# Shaping a minibinder against S-adenosylmethionine decarboxylase

The target was the S-adenosylmethionine decarboxylase proenzyme from the Parcubacteria group.

Target sequence: MKKKDGKKIRGPKTVFGYHTVLDCYGCDHKAVDSMEICYKYLDDMTALLKMHKQTQPFVVYTDPVKYPDKAGISGWVPVVESGISIHTLTPTDFVSIDVYSCKKYRVEDVKEFTRKVFRPKEIEEKFFLRGEKYVHMSKDEAKKVMARKNRARSRG

Starting minibinder: PSEGEEKRDTDDLKAAAEAGMDVKDLIAAFARFVEKHKNSRTMTKADLEKLLKALSRYFQLNEEKFTPAQAQEFQRLMQALLRIKVASTKN

Here is the predicted structure of the unmutated complex.
Amino acid sequence: MKKKDGKKIRGPKTVFGYHTVLDCYGCDHKAVDSMEICYKYLDDMTALLKMHKQTQPFVVYTDPVKYPDKAGISGWVPVVESGISIHTLTPTDFVSIDVYSCKKYRVEDVKEFTRKVFRPKEIEEKFFLRGEKYVHMSKDEAKKVMARKNRARSRG
Amino acid sequence: PSEGEEKRDTDDLKAAAEAGMDVKDLIAAFARFVEKHKNSRTMTKADLEKLLKALSRYFQLNEEKFTPAQAQEFQRLMQALLRIKVASTKN
Repeated sequence: MKKKDGKKIRGPKTVFGYHTVLDCYGCDHKAVDSMEICYKYLDDMTALLKMHKQTQPFVVYTDPVKYPDKAGISGWVPVVESGISIHTLTPTDFVSIDVYSCKKYRVEDVKEFTRKVFRPKEIEEKFFLRGEKYVHMSKDEAKKVMARKNRARSRG
Repeated sequence: PSEGEEKRDTDDLKAAAEAGMDVKDLIAAFARFVEKHKNSRTMTKADLEKLLKALSRYFQLNEEKFTPAQAQEFQRLMQALLRIKVASTKN
């Protein structure tokens, strides 16, 4: 964003939030099976995207002793900007990741970091712009503000 | 604590979980471990991971023996254990 005379110039947001979904196949087994690596992934991702944690990441392991087809790690971290979650399936070296944020971020930064940590053979990516109707409702409020400004200038 | 003491304490807690120590006693031992080692800089990733896995298995195998308060405390301790600093890998 370009500053002008010490004041930011901003256009209105077109959506409420930016949602990246990554399904990662053929991942490094040690990473898929590591609670520590999954915890650090969530923690480092918040730092990478310059988001503000509301809590520390929460990470749990599903041991195959009770749930052999669902063995793996689940974790998430709520951030002021929304949240990040991860799910791994250890038997198939599969990792499923959600990054949802109302703050803009580079999807390529998410993908690059994910490749570095989990070394997938393939990433299936989806990306959603969310809350477009919410922003349109807010534009009606902006129109009211601009109408007041235009009236003030006309009197002036 | 020394590296040798940390290694022994880690092995002891892991062994207690694997042996099926009573829930109340295990939570107390786990809490003492976390308090003693929370500022560790020498915990290896391998030792931490093995301990986390043993404790996770203990919880799942003994889930019906935990009161809700004990389950909450156990999970709090699990997250505190995850926060112990270990040697980082390159991102």

All structures and effects on binding described here were computed, not measured.

## Helix 3 and the target's acidic residues

The first variant combined E49H, K53E and R57Y in binder helix 3, and its predicted affinity was far lower than that of its parent, the starting design. Binder E49 had hydrogen-bonded to target S34 and the backbone of M35 and E36, while K53 and R57 had formed salt bridges with target D33 and D63. The variant could not be placed reliably. Removing both positive charges and putting an acid beside target D33 plausibly contributed.

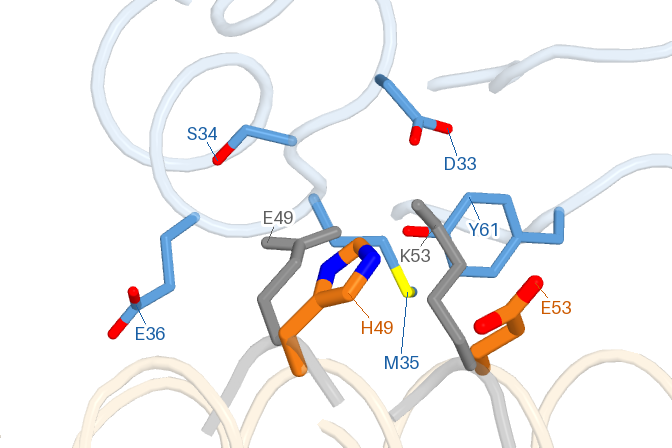
E49H and K53E near target D33, S34, M35, E36 and Y61, with old side chains gray, new ones orange and target residues blue. Each close-up shows one of several predicted models, with close polar atoms joined by dashes; the description keeps to bonds found in a majority of the models.

Pairing R57Y with Q79D also lowered predicted affinity sharply. The tyrosine hydrogen-bonded to target D63 but could not replace the salt bridge. On binder helix 4, Q79 had lain against target F58 and bonded to the backbone of V59, whereas the shorter aspartate touched target Q56 instead. Binder Q60 also lost its hold on target T62 and D63.

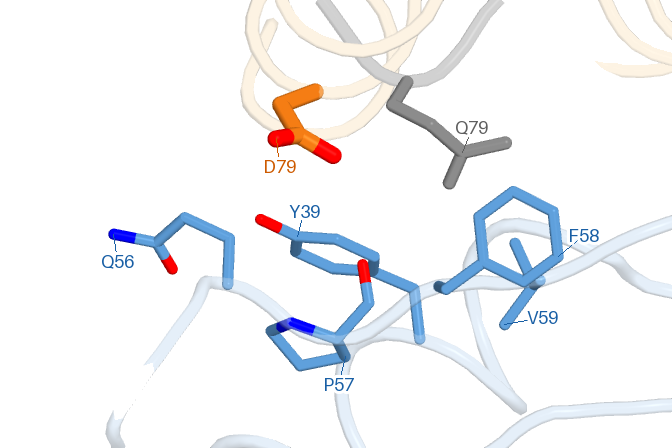
Q79D beside target Q56, F58 and V59.

With K45F, L52Y and Q60M, predicted affinity fell far below the parent's. The new rings both reached target M35, but methionine could not reproduce the side-chain hydrogen bonds from Q60 to the backbone of target Y61 and D63. The binder shifted, breaking the bonds from E49 to target S34 and from Q79 to target V59. The added hydrophobic contact apparently did not make up for these losses.

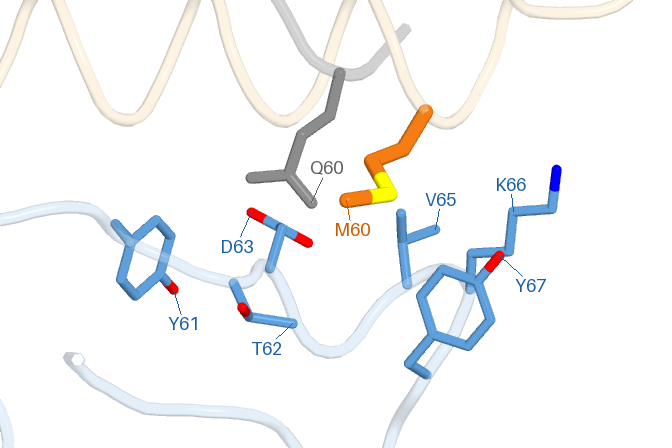
Q60M among target Y61, D63, V65, K66 and Y67.

K45M and L48Q together gave a lower predicted affinity. Both original residues had only grazed target E36. The glutamine did the same, while the methionine settled against target E36 and I37. These contacts do not explain the decline, though losing a positive charge near an acid may have mattered.

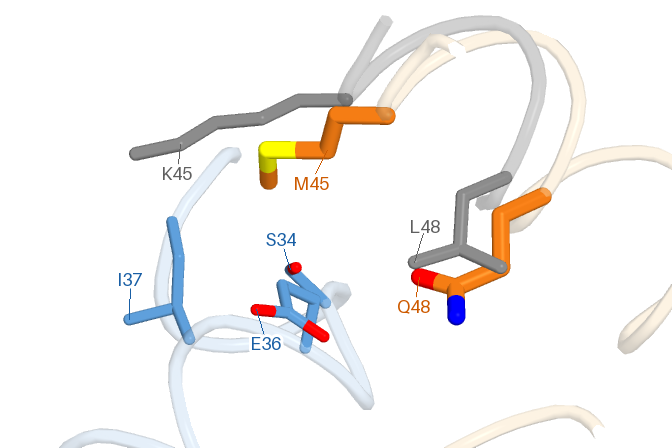
K45M and L48Q near target S34, E36 and I37.

## The target's helix and neighboring strand

Predicted affinity rose with S56A and L82I. Alanine kept the serine's contact with target Y61, and isoleucine reached target V59 as well as the M35 and Y39 that leucine had touched. Nearby, binder K85 gained a salt bridge to target E36 and V86 met target Y39, although E49 let go of target S34. Alanine's preference for helices or the fit of the branched isoleucine could have helped. This variant became the parent.

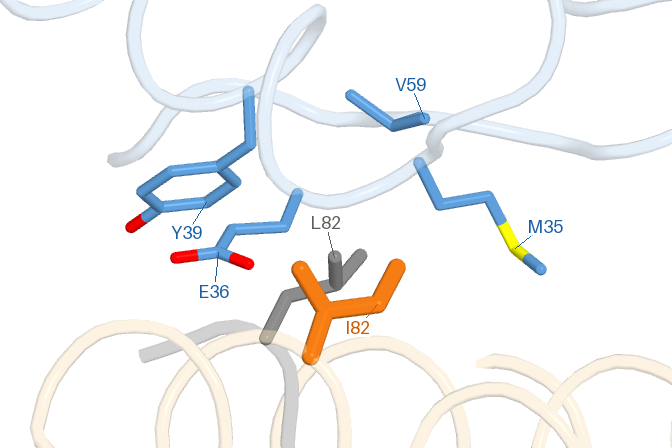
L82I with target M35, Y39 and V59.

The next variant carried R83K and K85D, and its predicted affinity was lower. Lysine at 83 lay against target Y39 as arginine had. Aspartate at 85 still touched target E36, but a salt bridge had become a pairing of like charges, which seems the likelier cause.

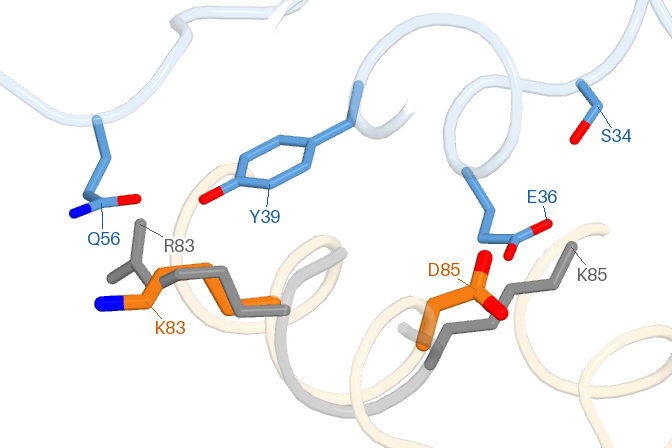
R83K and K85D near target E36, Y39 and Q56.

Combining A56L, Q60N and Q75W brought a large drop in predicted affinity. In the parent, A56 sat against target Y61, Q60 bonded to the backbone of target D63, and Q75 skimmed target F58 and V60. No dependable binding mode emerged for the variant. The larger side chains may have crowded the strand, or asparagine may have been too short to reach the loop.

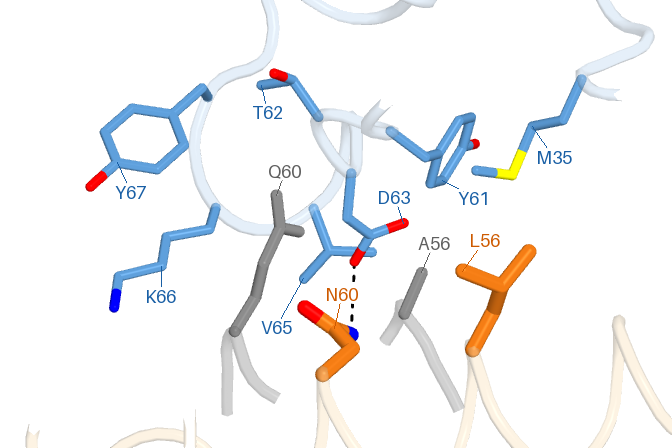
Q60N and A56L beside target Y61, T62, D63 and K66.

R57I with Q79N likewise left predicted affinity far lower. The model was unsure where this binder sat, so its new contacts could not be read. The parent had used these positions for the salt bridge to target D63 and the hydrogen bond to the backbone of target V59. As with R57Y and Q79D, the result suggested that at least one of those interactions was important.

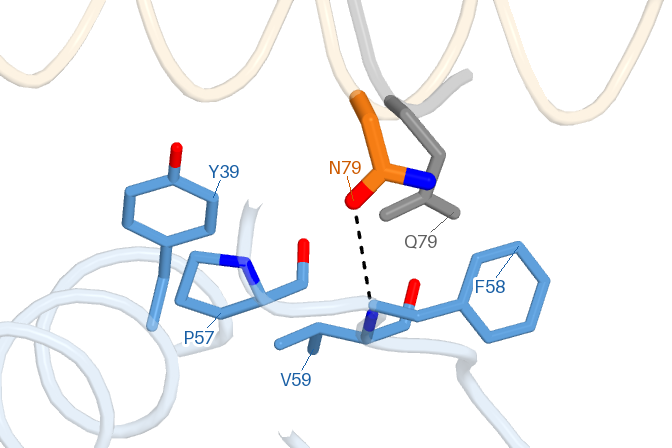
Q79N near target P57, F58 and V59.

## The target's V65 loop and M35 patch

A variant bearing L61F, A69E and A80G had higher predicted affinity and became the parent. Leucine had touched target V65, and phenylalanine extended that contact to K66. Binder Q60 regained its bond to the backbone of target Y61 and Q75 met target F58, while V86 left target Y39. Positions 69 and 80 made no lasting contact with the target, but indirect effects from them could not be excluded.

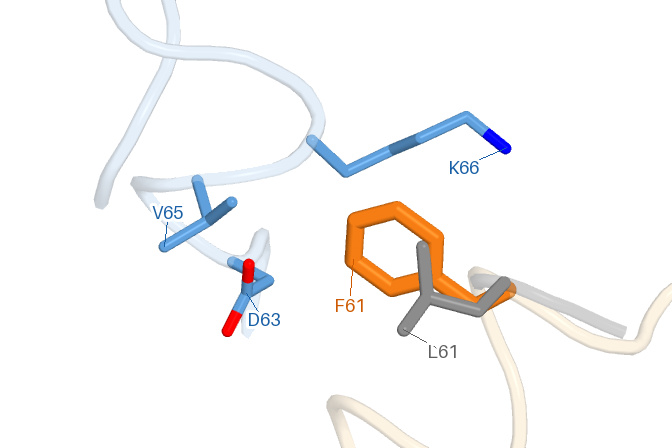
L61F beside target D63, V65 and K66.

Predicted affinity dropped steeply when L52A, F59A and I82V were introduced together. Alanine at 52 scarcely reached target M35, and valine at 82 lost that methionine while keeping target Y39 and V59. Binder F59 had no stable target contact and may instead have supported the fold. Trimming all three side chains probably left too little hydrophobic packing at the interface, within the binder, or both.

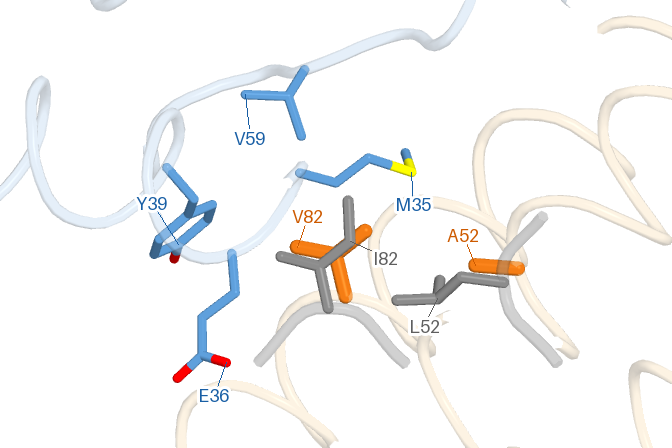
I82V and L52A around target M35, Y39 and V59.

## The rim around target S34 and E36

K45H, E49R and K53R produced a much lower predicted affinity. In this parent, K45 and K53 formed salt bridges with target E36 and D33, while E49 hardly touched the target. The variant had no trustworthy modelled position, leaving the cause uncertain. Keeping a positive charge at 53 was not enough to preserve the interface in this combination.

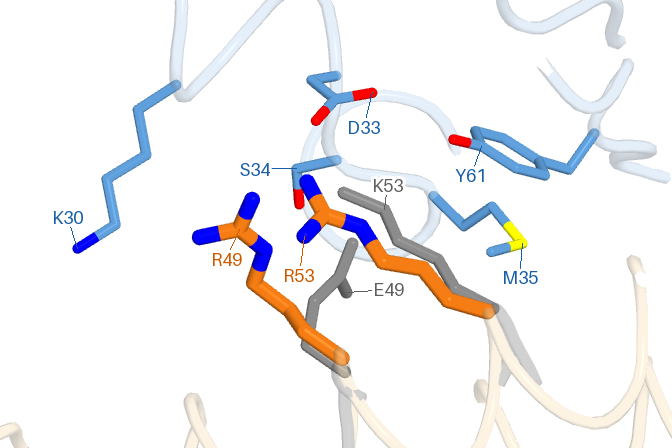
K53R and E49R, with the variant overlaid on the parent's pose, near target D33, S34, M35 and Y61.

F30L, K85L and the reversion F61L raised predicted affinity, and all three were carried forward. Leucine at 85 gave up the salt bridge to target E36 but lay against both M35 and E36, plausibly extending the hydrophobic patch. Binder E49 recovered its hydrogen bond to target S34. Leucine at 61 kept only target V65, Q60 lost its bond to target Y61, and binder position 30 had no steady contact. No single substitution could be credited.

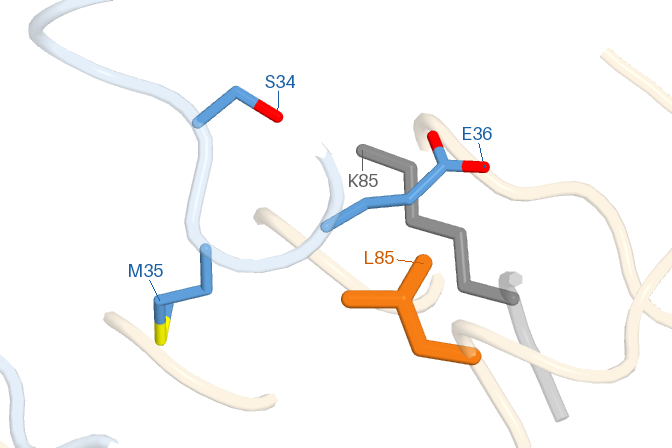
K85L next to target S34, M35 and E36.

For K45W, E49L and L61F, predicted affinity was far lower. Tryptophan abandoned the salt bridge with target E36 and touched target K30. Leucine at 49 merely brushed target M35, losing the glutamate's hydrogen bonds at the start of the target helix, where exposed backbone NH groups typically welcome a carboxylate. Phenylalanine at 61 again reached target K66, as it had in an improved variant, so the other two substitutions were the stronger suspects.

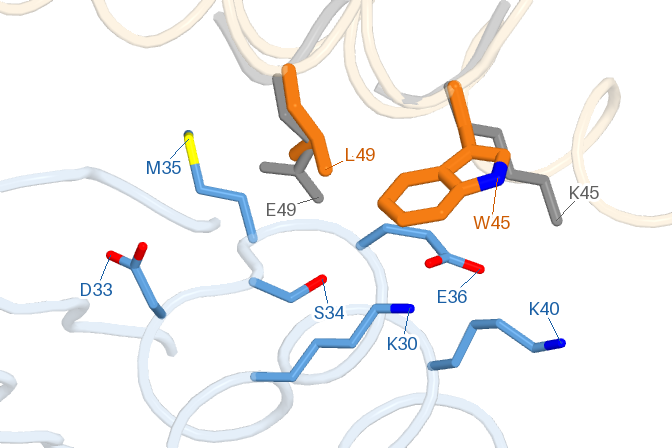
E49L and K45W near target K30, S34, M35 and E36.

## The target's D63 loop and E36 helix

Q60H with I82L left predicted affinity about the same, and the parent was retained. Histidine preserved the glutamine's hydrogen bond to the backbone of target D63 and added one to that of Y61. Leucine at 82 touched target M35 along with Y39 and V59, while binder E49 lost its bonds to target S34 and E36. Gains and losses may have balanced.

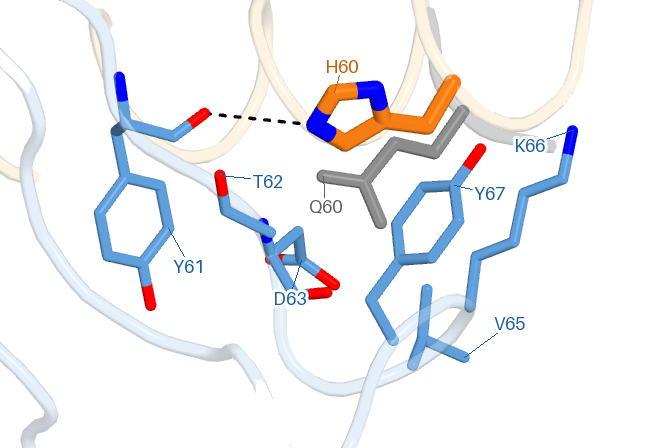
Q60H among target Y61, T62, D63, K66 and Y67.

A large fall in predicted affinity followed E49I, L85S and V86Y. The parent's L85 and V86 had together covered target M35, E36, Y39 and K40, but the variant yielded no convincing complex. Isoleucine could not supply the side-chain hydrogen bonds of binder E49, serine offered less nonpolar surface, and tyrosine may have been too bulky. Their effects could not be separated.

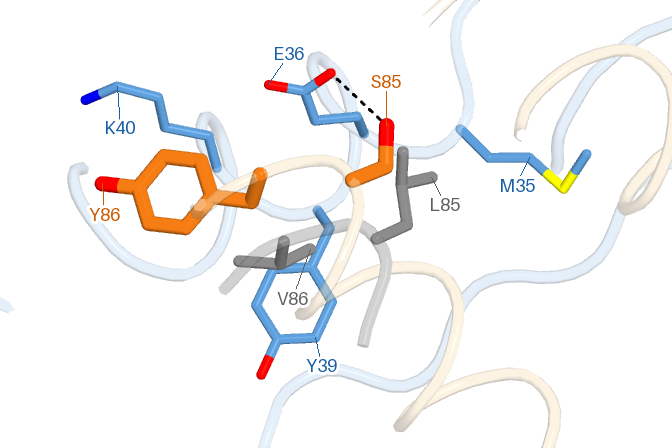
V86Y and L85S by target M35, E36, Y39 and K40.

The variant with K45R and Q60R came out far lower in predicted affinity. Arginine at 45 maintained the salt bridge to target E36. At 60, arginine touched target D63 and P64 but lost the hydrogen bonds to D63 and K66, and binder K53 lost its bond to the backbone of target D33. A poor fit in the loop was therefore the likelier explanation.

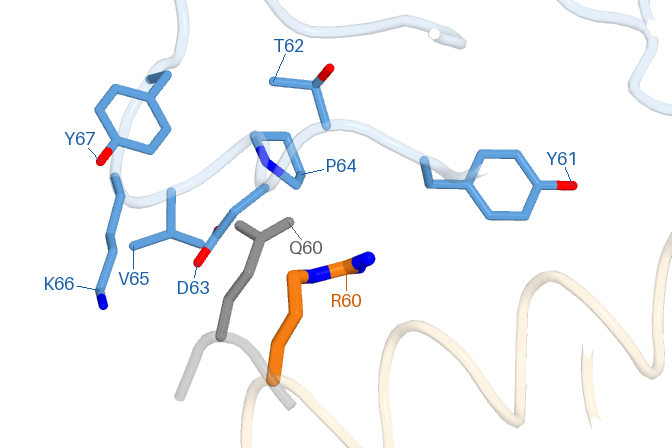
Q60R beside target D63, P64 and K66.

After E64D and L85A, predicted affinity was essentially unchanged, so the parent stayed. Neither acid at binder position 64 held a contact with the target. Alanine at 85 kept target E36 but lost M35, while binder E63 gained a salt bridge to target K66. A large side chain at 85 thus appeared dispensable, at least in this pairing.

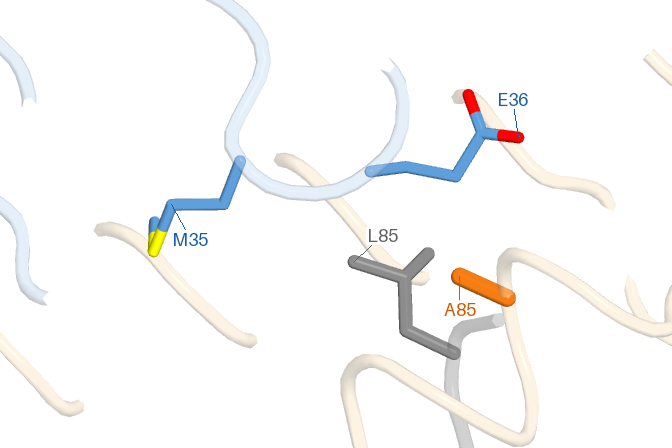
L85A with target M35 and E36.

## The interface as a whole

The best design came from the variant with F30L, F61L and K85L. It differed from the start by F30L, S56A, A69E, A80G, L82I and K85L, and its predicted affinity was far higher.

Final sequence: PSEGEEKRDTDDLKAAAEAGMDVKDLIAALARFVEKHKNSRTMTKADLEKLLKALARYFQLNEEKFTPEQAQEFQRLMQGLIRILVASTKN

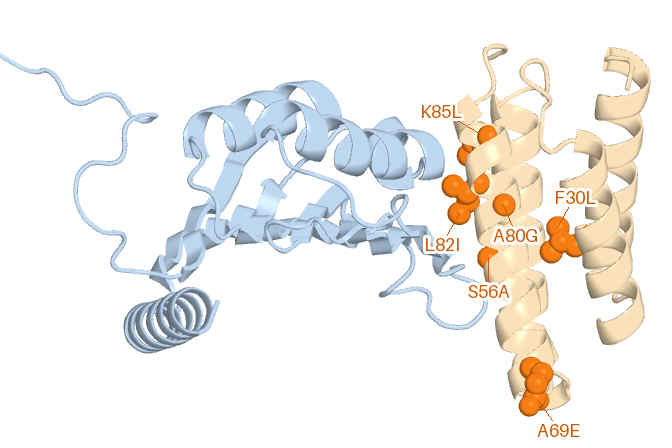
The final complex, with the target pale blue, the binder pale orange and side chains that differ from the start as orange spheres.

The predictions favored a hydrophobic center on binder helices 3 and 4. It comprised leucine at 52 against target M35, a small residue at 56 against target Y61, and isoleucine or leucine at 82 against target Y39 and V59. Binder V86 and leucine or alanine at 85 extended it along the target helix, while leucine or phenylalanine at 61 covered target V65.

Around that center, they favored keeping the original polar residues. Binder K45, K53 and R57 paired with target E36, D33 and D63, respectively. Binder E49 bonded to the start of the target helix, Q79 to the backbone of target V59, and glutamine or histidine at 60 to the backbone of target D63.

Because substitutions always came in groups, each preference remains an inference. On that basis, the predictions argued against acids at binder positions 53 and 85, against shrinking 52, 59 and 82 together, and against giving up the hydrogen bonds at 49, 60 and 79, even for added hydrophobic contact.